Scientist: The surface our binder covers is a greasy patch edged with acidic residues, on a MazF-family toxin from Lentilactobacillus kisonensis. These are the two chains.
Target: MMDTNDVLVAFIAYKEKTGGKTRPVLLISKRGRQLSVFRITSKYQSKSPRIQKAYCHIVDWQQANLRKPSWIDVGQTITINSEKIKVVKIGTLSDADVFRLSEFIEKHRLEAK
Starting binder: DRAIRRLKRFIRIILRKLEELIRKGRVNFAFRLLYQLLERLIRRLERRGGRLSPRERRVFRRFRRRYREAQ

Structure prediction before any mutation:
């Protein structure tokens, strides 16, 4: 069963060739088959400072069953259809990371516009 | 119990933050995250034999109403 702050892996098929990619995402909300998510990425260092401003560090990434130090991209909300894209829960954010995320989102919104 | 005391402290911090968000008119996604965390921590507290004060429970119910209205 999936709930807010669960870490999911989405299996996104390639459009032009066989196969696909798995991508970690953070579940924000679920309405029926529609999932609103933030992307999770390990690619922080190579991003511009502007992009980095929207990346919230997951301090307890190992507890969340991520394989690498990872960040949540709060700059983009993505909607996926769970009937079209296979998702599997792999973990959940620690309570401390949920708190950090809430604080980060408030700070980011005040600074972003 | 040390675990209970730690949970109560964290719960009180979250109650204060939620109250602040309501006062600022910010019943938004950050509010939703904190409310969901609060609910989980309260359940954990109760499983360990702890409980909220009557005042804290009334405050929690007010936040739950606001959360449901924002859904």
What meets what?

Colleague: The patch centres on the target's F99, with V98, L101, I105, I28 and F38 around it and S102 among them. D95, E103 and E106 supply the negative charge. The binder lays two helices across it. From helix 1, F10, I13, I14 and K17 reach F99, and K17 also pairs with E103. From helix 2, F29, L33, L34 and L37 fill the greasy part, while R40 and R44 pair with D95. In the loop between, R26 and N28 hold E106. All of this, structures and outcomes alike, is computed; no experiment stands behind it.

Scientist: Take L to K at position 33 with L to Q at position 41. L33 sits in helix 2 against the target's V98, L101 and S102; L41 only grazes D95. What happens?

Colleague: This mutant is predicted to bind far worse, so the starting design stays. The model finds no placement it trusts, so there are no new contacts to read. A likely factor is the charged lysine replacing a greasy side chain on a greasy patch, though the two changes came together.

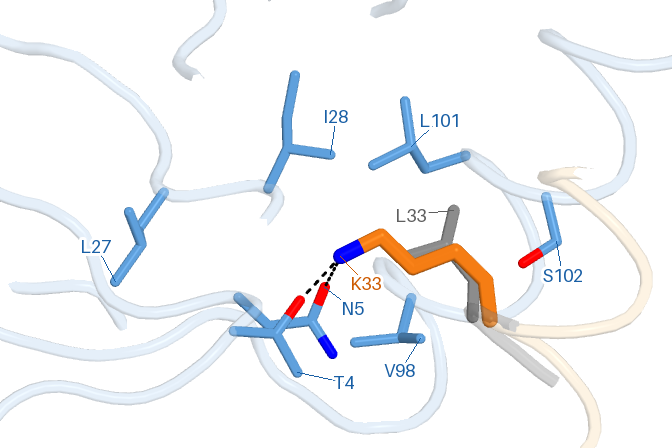
Close-up of L to K at position 33, old side chain gray, new one orange, and target residues, including V98, L101 and S102, blue. Only one of the repeated predictions is pictured each time, with dashes for its possible hydrogen bonds; the text follows the consensus of the predictions, so the two can differ.

Scientist: Next, N to Q at position 28 and L to G at position 34. N28 hydrogen-bonds to the target's E106 from the loop, and L34 lies on F99 and S102.

Colleague: Computed binding goes down by a large margin, and the starting design is kept. Again the model offers no reliable pose. Glycine has no side chain to cover F99, which may be part of it, but the pair can't be separated here.

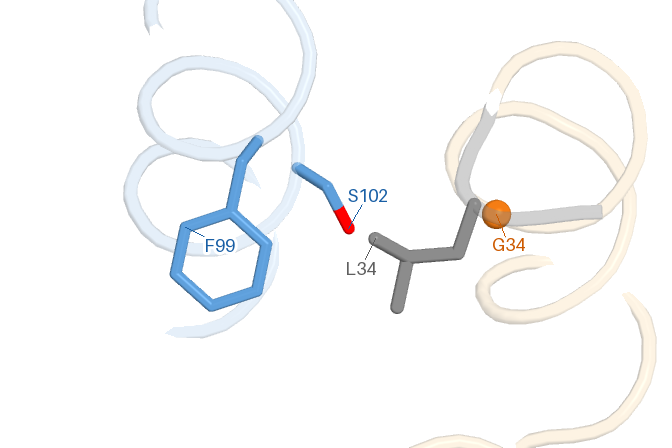
Close-up of L to G at position 34, laid onto the earlier design's pose, near the target's F99 and S102.

Scientist: What about position 34 alone, L to T? The same contacts with F99 and S102 are at stake.

Colleague: Much less likely to bind, by the model; the starting design still leads. T34 gains a hydrogen bond to the target's S102 but no longer touches F99. N28 also loses E106, and A30 loses S102. Threonine is smaller and more polar than leucine, so it probably serves the greasy patch less well.

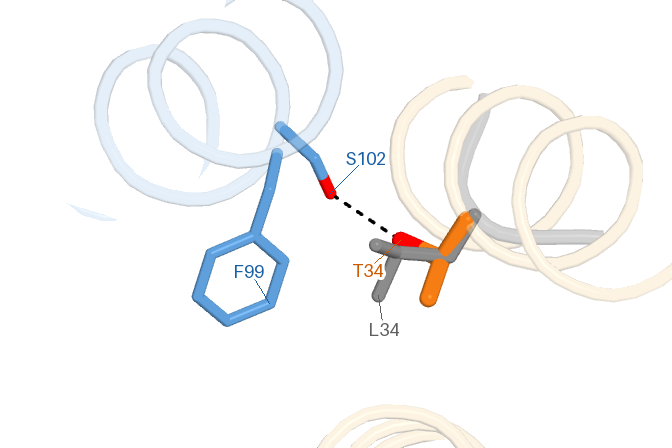
Close-up of L to T at position 34, near the target's F99 and S102.

Scientist: Now K to M at position 17 with A to V at position 30. K17 touches F99 and pairs with E103. A30, in helix 2, rests on S102 and E106, and its backbone hydrogen-bonds to S102.

Colleague: This mutant comes out about level, and isn't carried forward. M17 keeps F99 but gives up the charge pair. V30 touches S102 and I105, without the backbone bond. Elsewhere R32 and Q36 gain hydrogen bonds, to the backbone of I28 and to N5, while N28 and L21 lose E106. Gains and losses may roughly cancel.

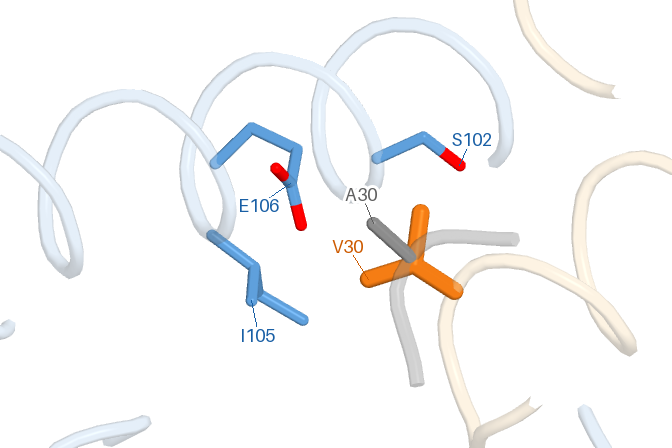
Close-up of A to V at position 30, near the target's S102, I105 and E106.

Scientist: Then L to Y at position 37. That leucine, further along helix 2, lies against the target's D95, V98 and F99.

Colleague: It is predicted to bind far worse, and the starting design holds. No trustworthy pose comes back. Tyrosine is bulkier and carries a polar group, so it may simply not suit the space leucine fills.

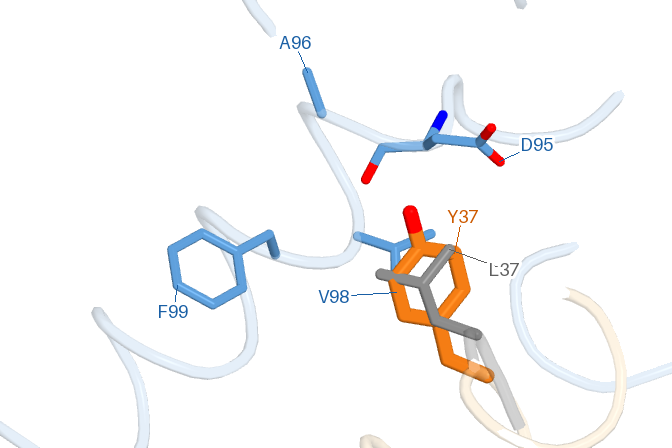
Close-up of L to Y at position 37, near the target's D95, A96, V98 and F99.

Scientist: Suppose position 37 goes from L to I instead, together with A to L at position 30. Both start from the contacts we've described.

Colleague: Computed binding drops heavily, so nothing changes in the best design so far. I37 keeps D95 and V98 but loses F99; L30 touches S102 and I105. K17 swaps F99 for a charge pair with E106, and R26 loses its own pair there. The larger side chain at 30 may crowd the helix, but the mutant can't say which change matters more.

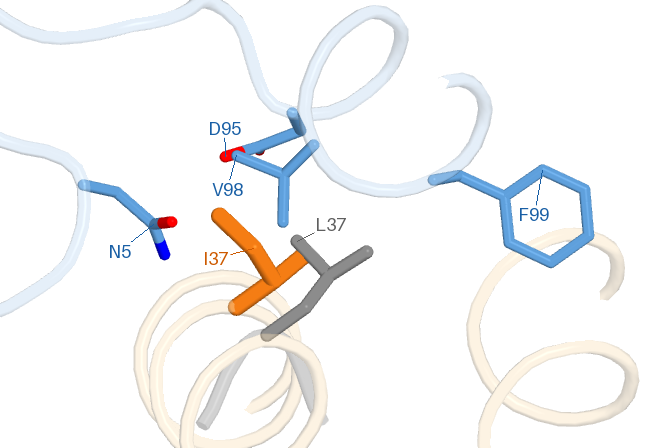
Close-up of L to I at position 37, near the target's N5, D95, V98 and F99.

Scientist: Back to position 33, this time L to V, on its own. It faces V98, L101 and S102.

Colleague: This one is predicted to bind better, and becomes the best design so far. V33 keeps all three contacts, and its backbone now hydrogen-bonds to the target's N5. A30 adds I105 but loses its backbone bond to S102; R32 reaches S29, and R40 hydrogen-bonds to T92. The side chain stays greasy, and the added contacts probably help.

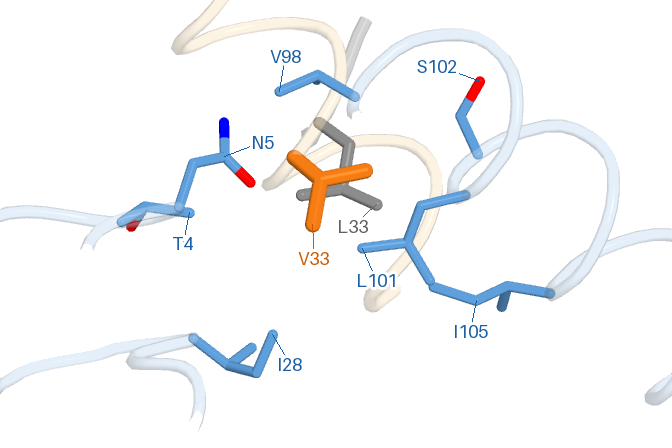
Close-up of L to V at position 33, near target residues including N5, V98, L101, S102 and I105.

Scientist: On that design, F to Y at position 10 and L to I at position 37. F10 now only brushes D95 and F99, and L37 touches D95 and V98.

Colleague: Less likely to bind, by the model, so the V33 design stays. The binder shifts on the target. Y10 sits against D95, A96 and F99, and I37 against V98, L101 and S102. But K17 loses both F99 and its charge pair with E103, which may cost more than the new contacts return. The two changes can't be told apart.

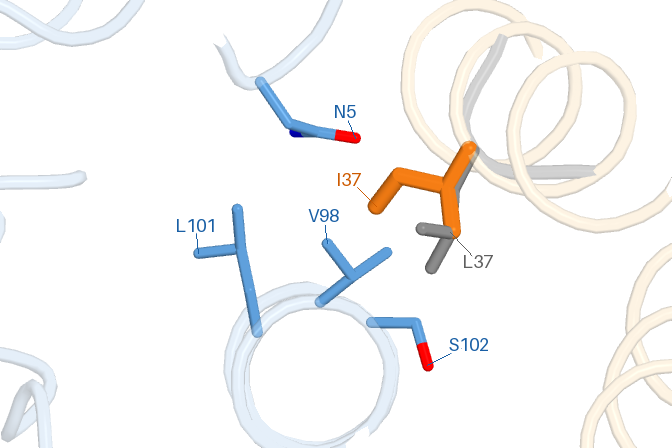
Close-up of L to I at position 37, with the old binder laid onto the new pose, near the target's N5, V98, L101 and S102.

Scientist: K to M at position 17 again, now with Q to N at position 36. K17 holds F99 and E103; Q36 lies on T4.

Colleague: Computed binding goes down, and the V33 design remains. M17 keeps F99 without the charge pair, N36 still touches T4, and A30 regains its backbone bond to S102. Losing the charge pair could hurt, yet the same lysine change came out level beside A30V, so the contacts leave this unsettled.

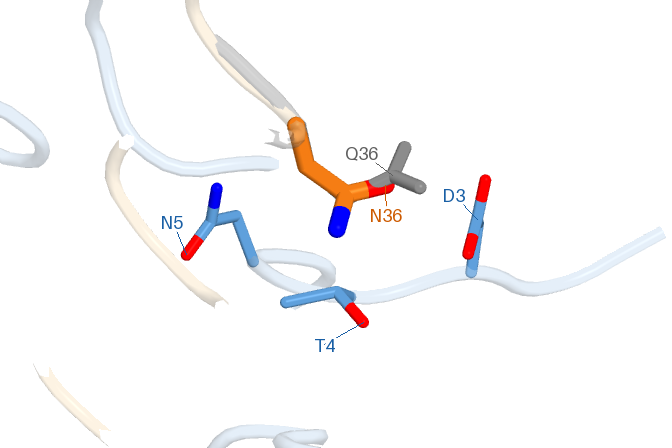
Close-up of Q to N at position 36, near the target's D3, T4 and N5.

Scientist: And Q to A at position 36 with F to L at position 63? Q36 touches T4, while F63, in helix 3, has no steady contact with the target.

Colleague: The mutant is predicted to bind better, and takes over as the best design so far. Yet A36 still touches T4, L63 touches nothing on the target, and R32 even loses S29. The contacts don't explain the gain, and neither change can claim it.

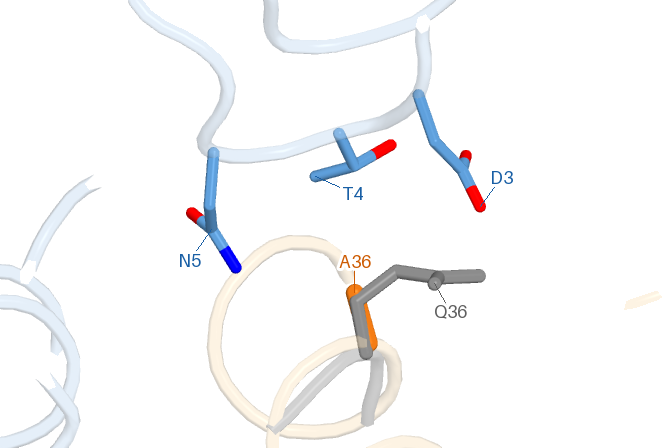
Close-up of Q to A at position 36, near the target's D3, T4 and N5.

Scientist: With that design in hand, what if position 33 returns from V to L? V33 touches V98, L101 and S102, and its backbone bonds to N5.

Colleague: Roughly no change, so V33 stays. L33 keeps the backbone bond and touches N5, I28 and L101 instead, while F29 loses I105. Both side chains are greasy, which probably matters more here than their exact shape.

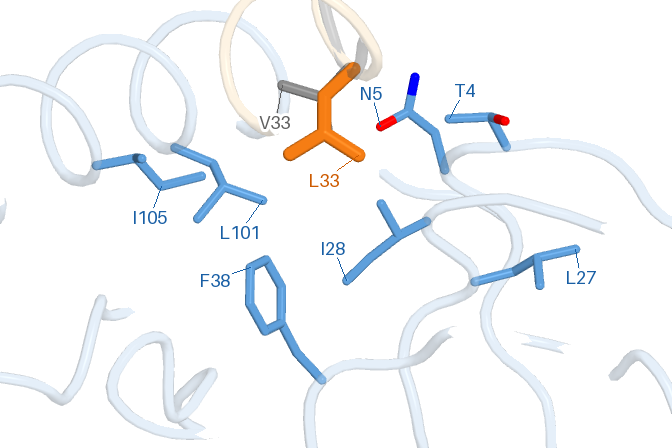
Close-up of V to L at position 33, near target residues including N5, I28, L101 and I105.

Scientist: In the loop, R to I at position 26 removes a charge that pairs with E106.

Colleague: Predicted binding holds about even; the best design so far is unchanged. I26 still touches E106, and K17 and K24 now pair with it. In exchange, K17 leaves E103, N28 loses its hydrogen bond, and the binder's E20 comes close to E106, like charge to like. The lysines may stand in for the arginine.

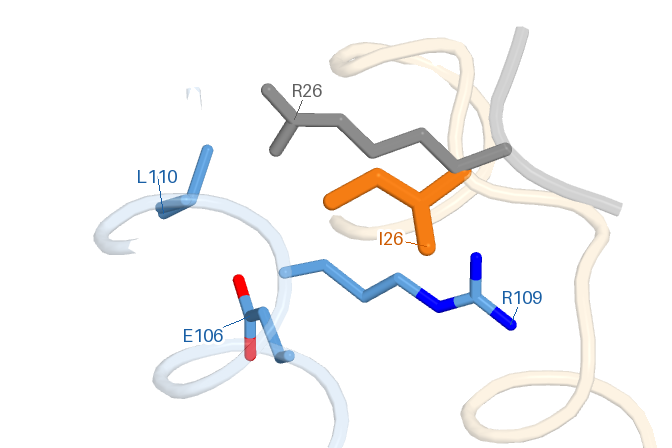
Close-up of R to I at position 26, near the target's E106, R109 and L110.

Scientist: Does R to L at the same position, 26, behave differently?

Colleague: Hardly: it too is about level, and isn't adopted. L26 touches E106 and also L110. The surrounding changes match those with isoleucine, so the same compensation by K17 and K24 is plausible.

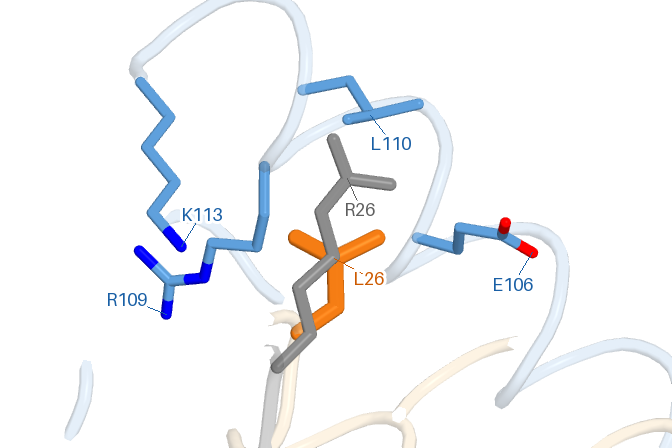
Close-up of R to L at position 26, near the target's E106, R109, L110 and K113.

Scientist: R to K at position 32, then. R32 only skims the target's T4 and S29.

Colleague: No real difference in computed binding, and R32 is retained. K32 skims T4, I28 and S29. The charge is the same and the contact is marginal either way.

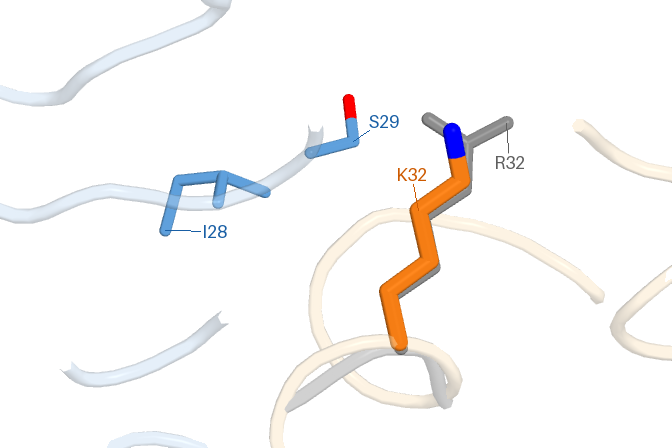
Close-up of R to K at position 32, near the target's I28 and S29.

Scientist: K to A at position 24 with R to A at position 62: neither side chain has a steady contact with the target.

Colleague: This mutant is about as likely to bind as before, by the model, and isn't carried forward. Neither alanine gains a contact, which fits two positions away from the working interface.

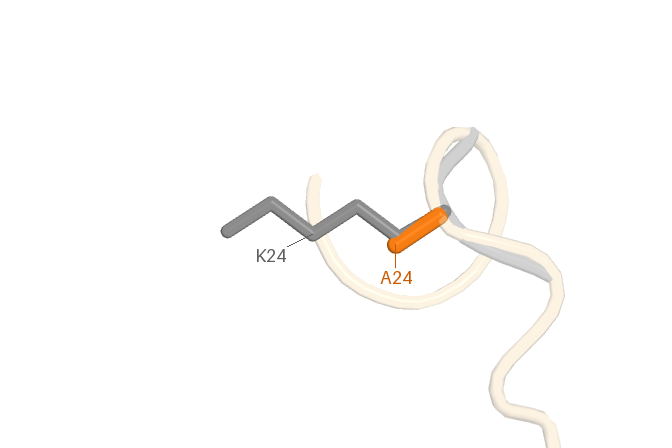
Close-up of K to A at position 24, with no target residue close enough to be drawn.

Scientist: Now A to Y at position 30. The alanine sits against S102, I105 and E106.

Colleague: It is predicted to bind far worse, so A30 stays. Y30 touches S102 and both touches and hydrogen-bonds to E106, but L21, R26 and N28 all lose E106. A large aromatic ring probably pushes out neighbours where alanine left them room.

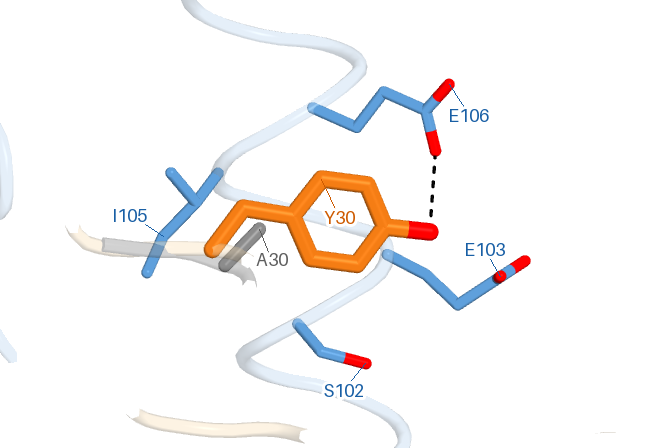
Close-up of A to Y at position 30, near the target's S102, E103, I105 and E106.

Scientist: Consider R to E at position 44 with R to A at position 62. R44 pairs with the target's D95; R62 touches nothing there.

Colleague: Computed binding goes down, and the best design so far stands. E44 has no steady contact, and R40 loses its hydrogen bonds to T92 and the backbone of L93. A negative side chain near D95 would be repelled. R62A was harmless beside K24A, so suspicion falls on position 44.

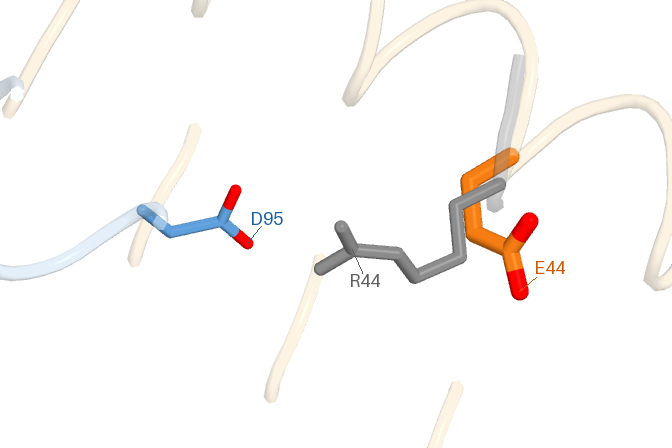
Close-up of R to E at position 44, near the target's D95.

Scientist: So which design comes out on top?

Colleague: The one with V33, A36 and L63, predicted to bind far better than the start.
Final binder: DRAIRRLKRFIRIILRKLEELIRKGRVNFAFRVLYALLERLIRRLERRGGRLSPRERRVFRRLRRRYREAQ

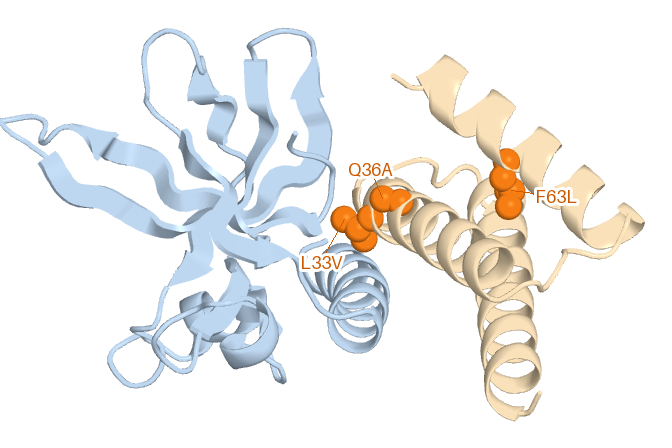
The whole final complex, target pale blue and binder pale orange, with the side chains that differ from the start as orange spheres.

Scientist: What does this target want from a binder?

Colleague: The predictions favor a greasy helix 2 with positive charge around it. Position 34 wants leucine, to cover F99: threonine alone fell far, and glycine fell in a pair. Position 37 also favors leucine; tyrosine fell far, and isoleucine appeared only in pairs that lost. At 33, valine or leucine serves, while lysine fell alongside another change.

Scientist: And the tighter or charged spots?

Colleague: Keep 30 small. Alanine is the safe choice, valine passed in a level pair, and tyrosine is to be avoided; leucine failed, but in a pair. Near D95, keep arginine at 44 and avoid acids. Around E106, position 26 tolerates arginine, isoleucine or leucine, perhaps because nearby lysines can cover the charge. Lysine at 17 is sensible for E103, though its replacement gave mixed results. Alanine at 36 and leucine at 63 are worth keeping together, since nothing shows which one helps.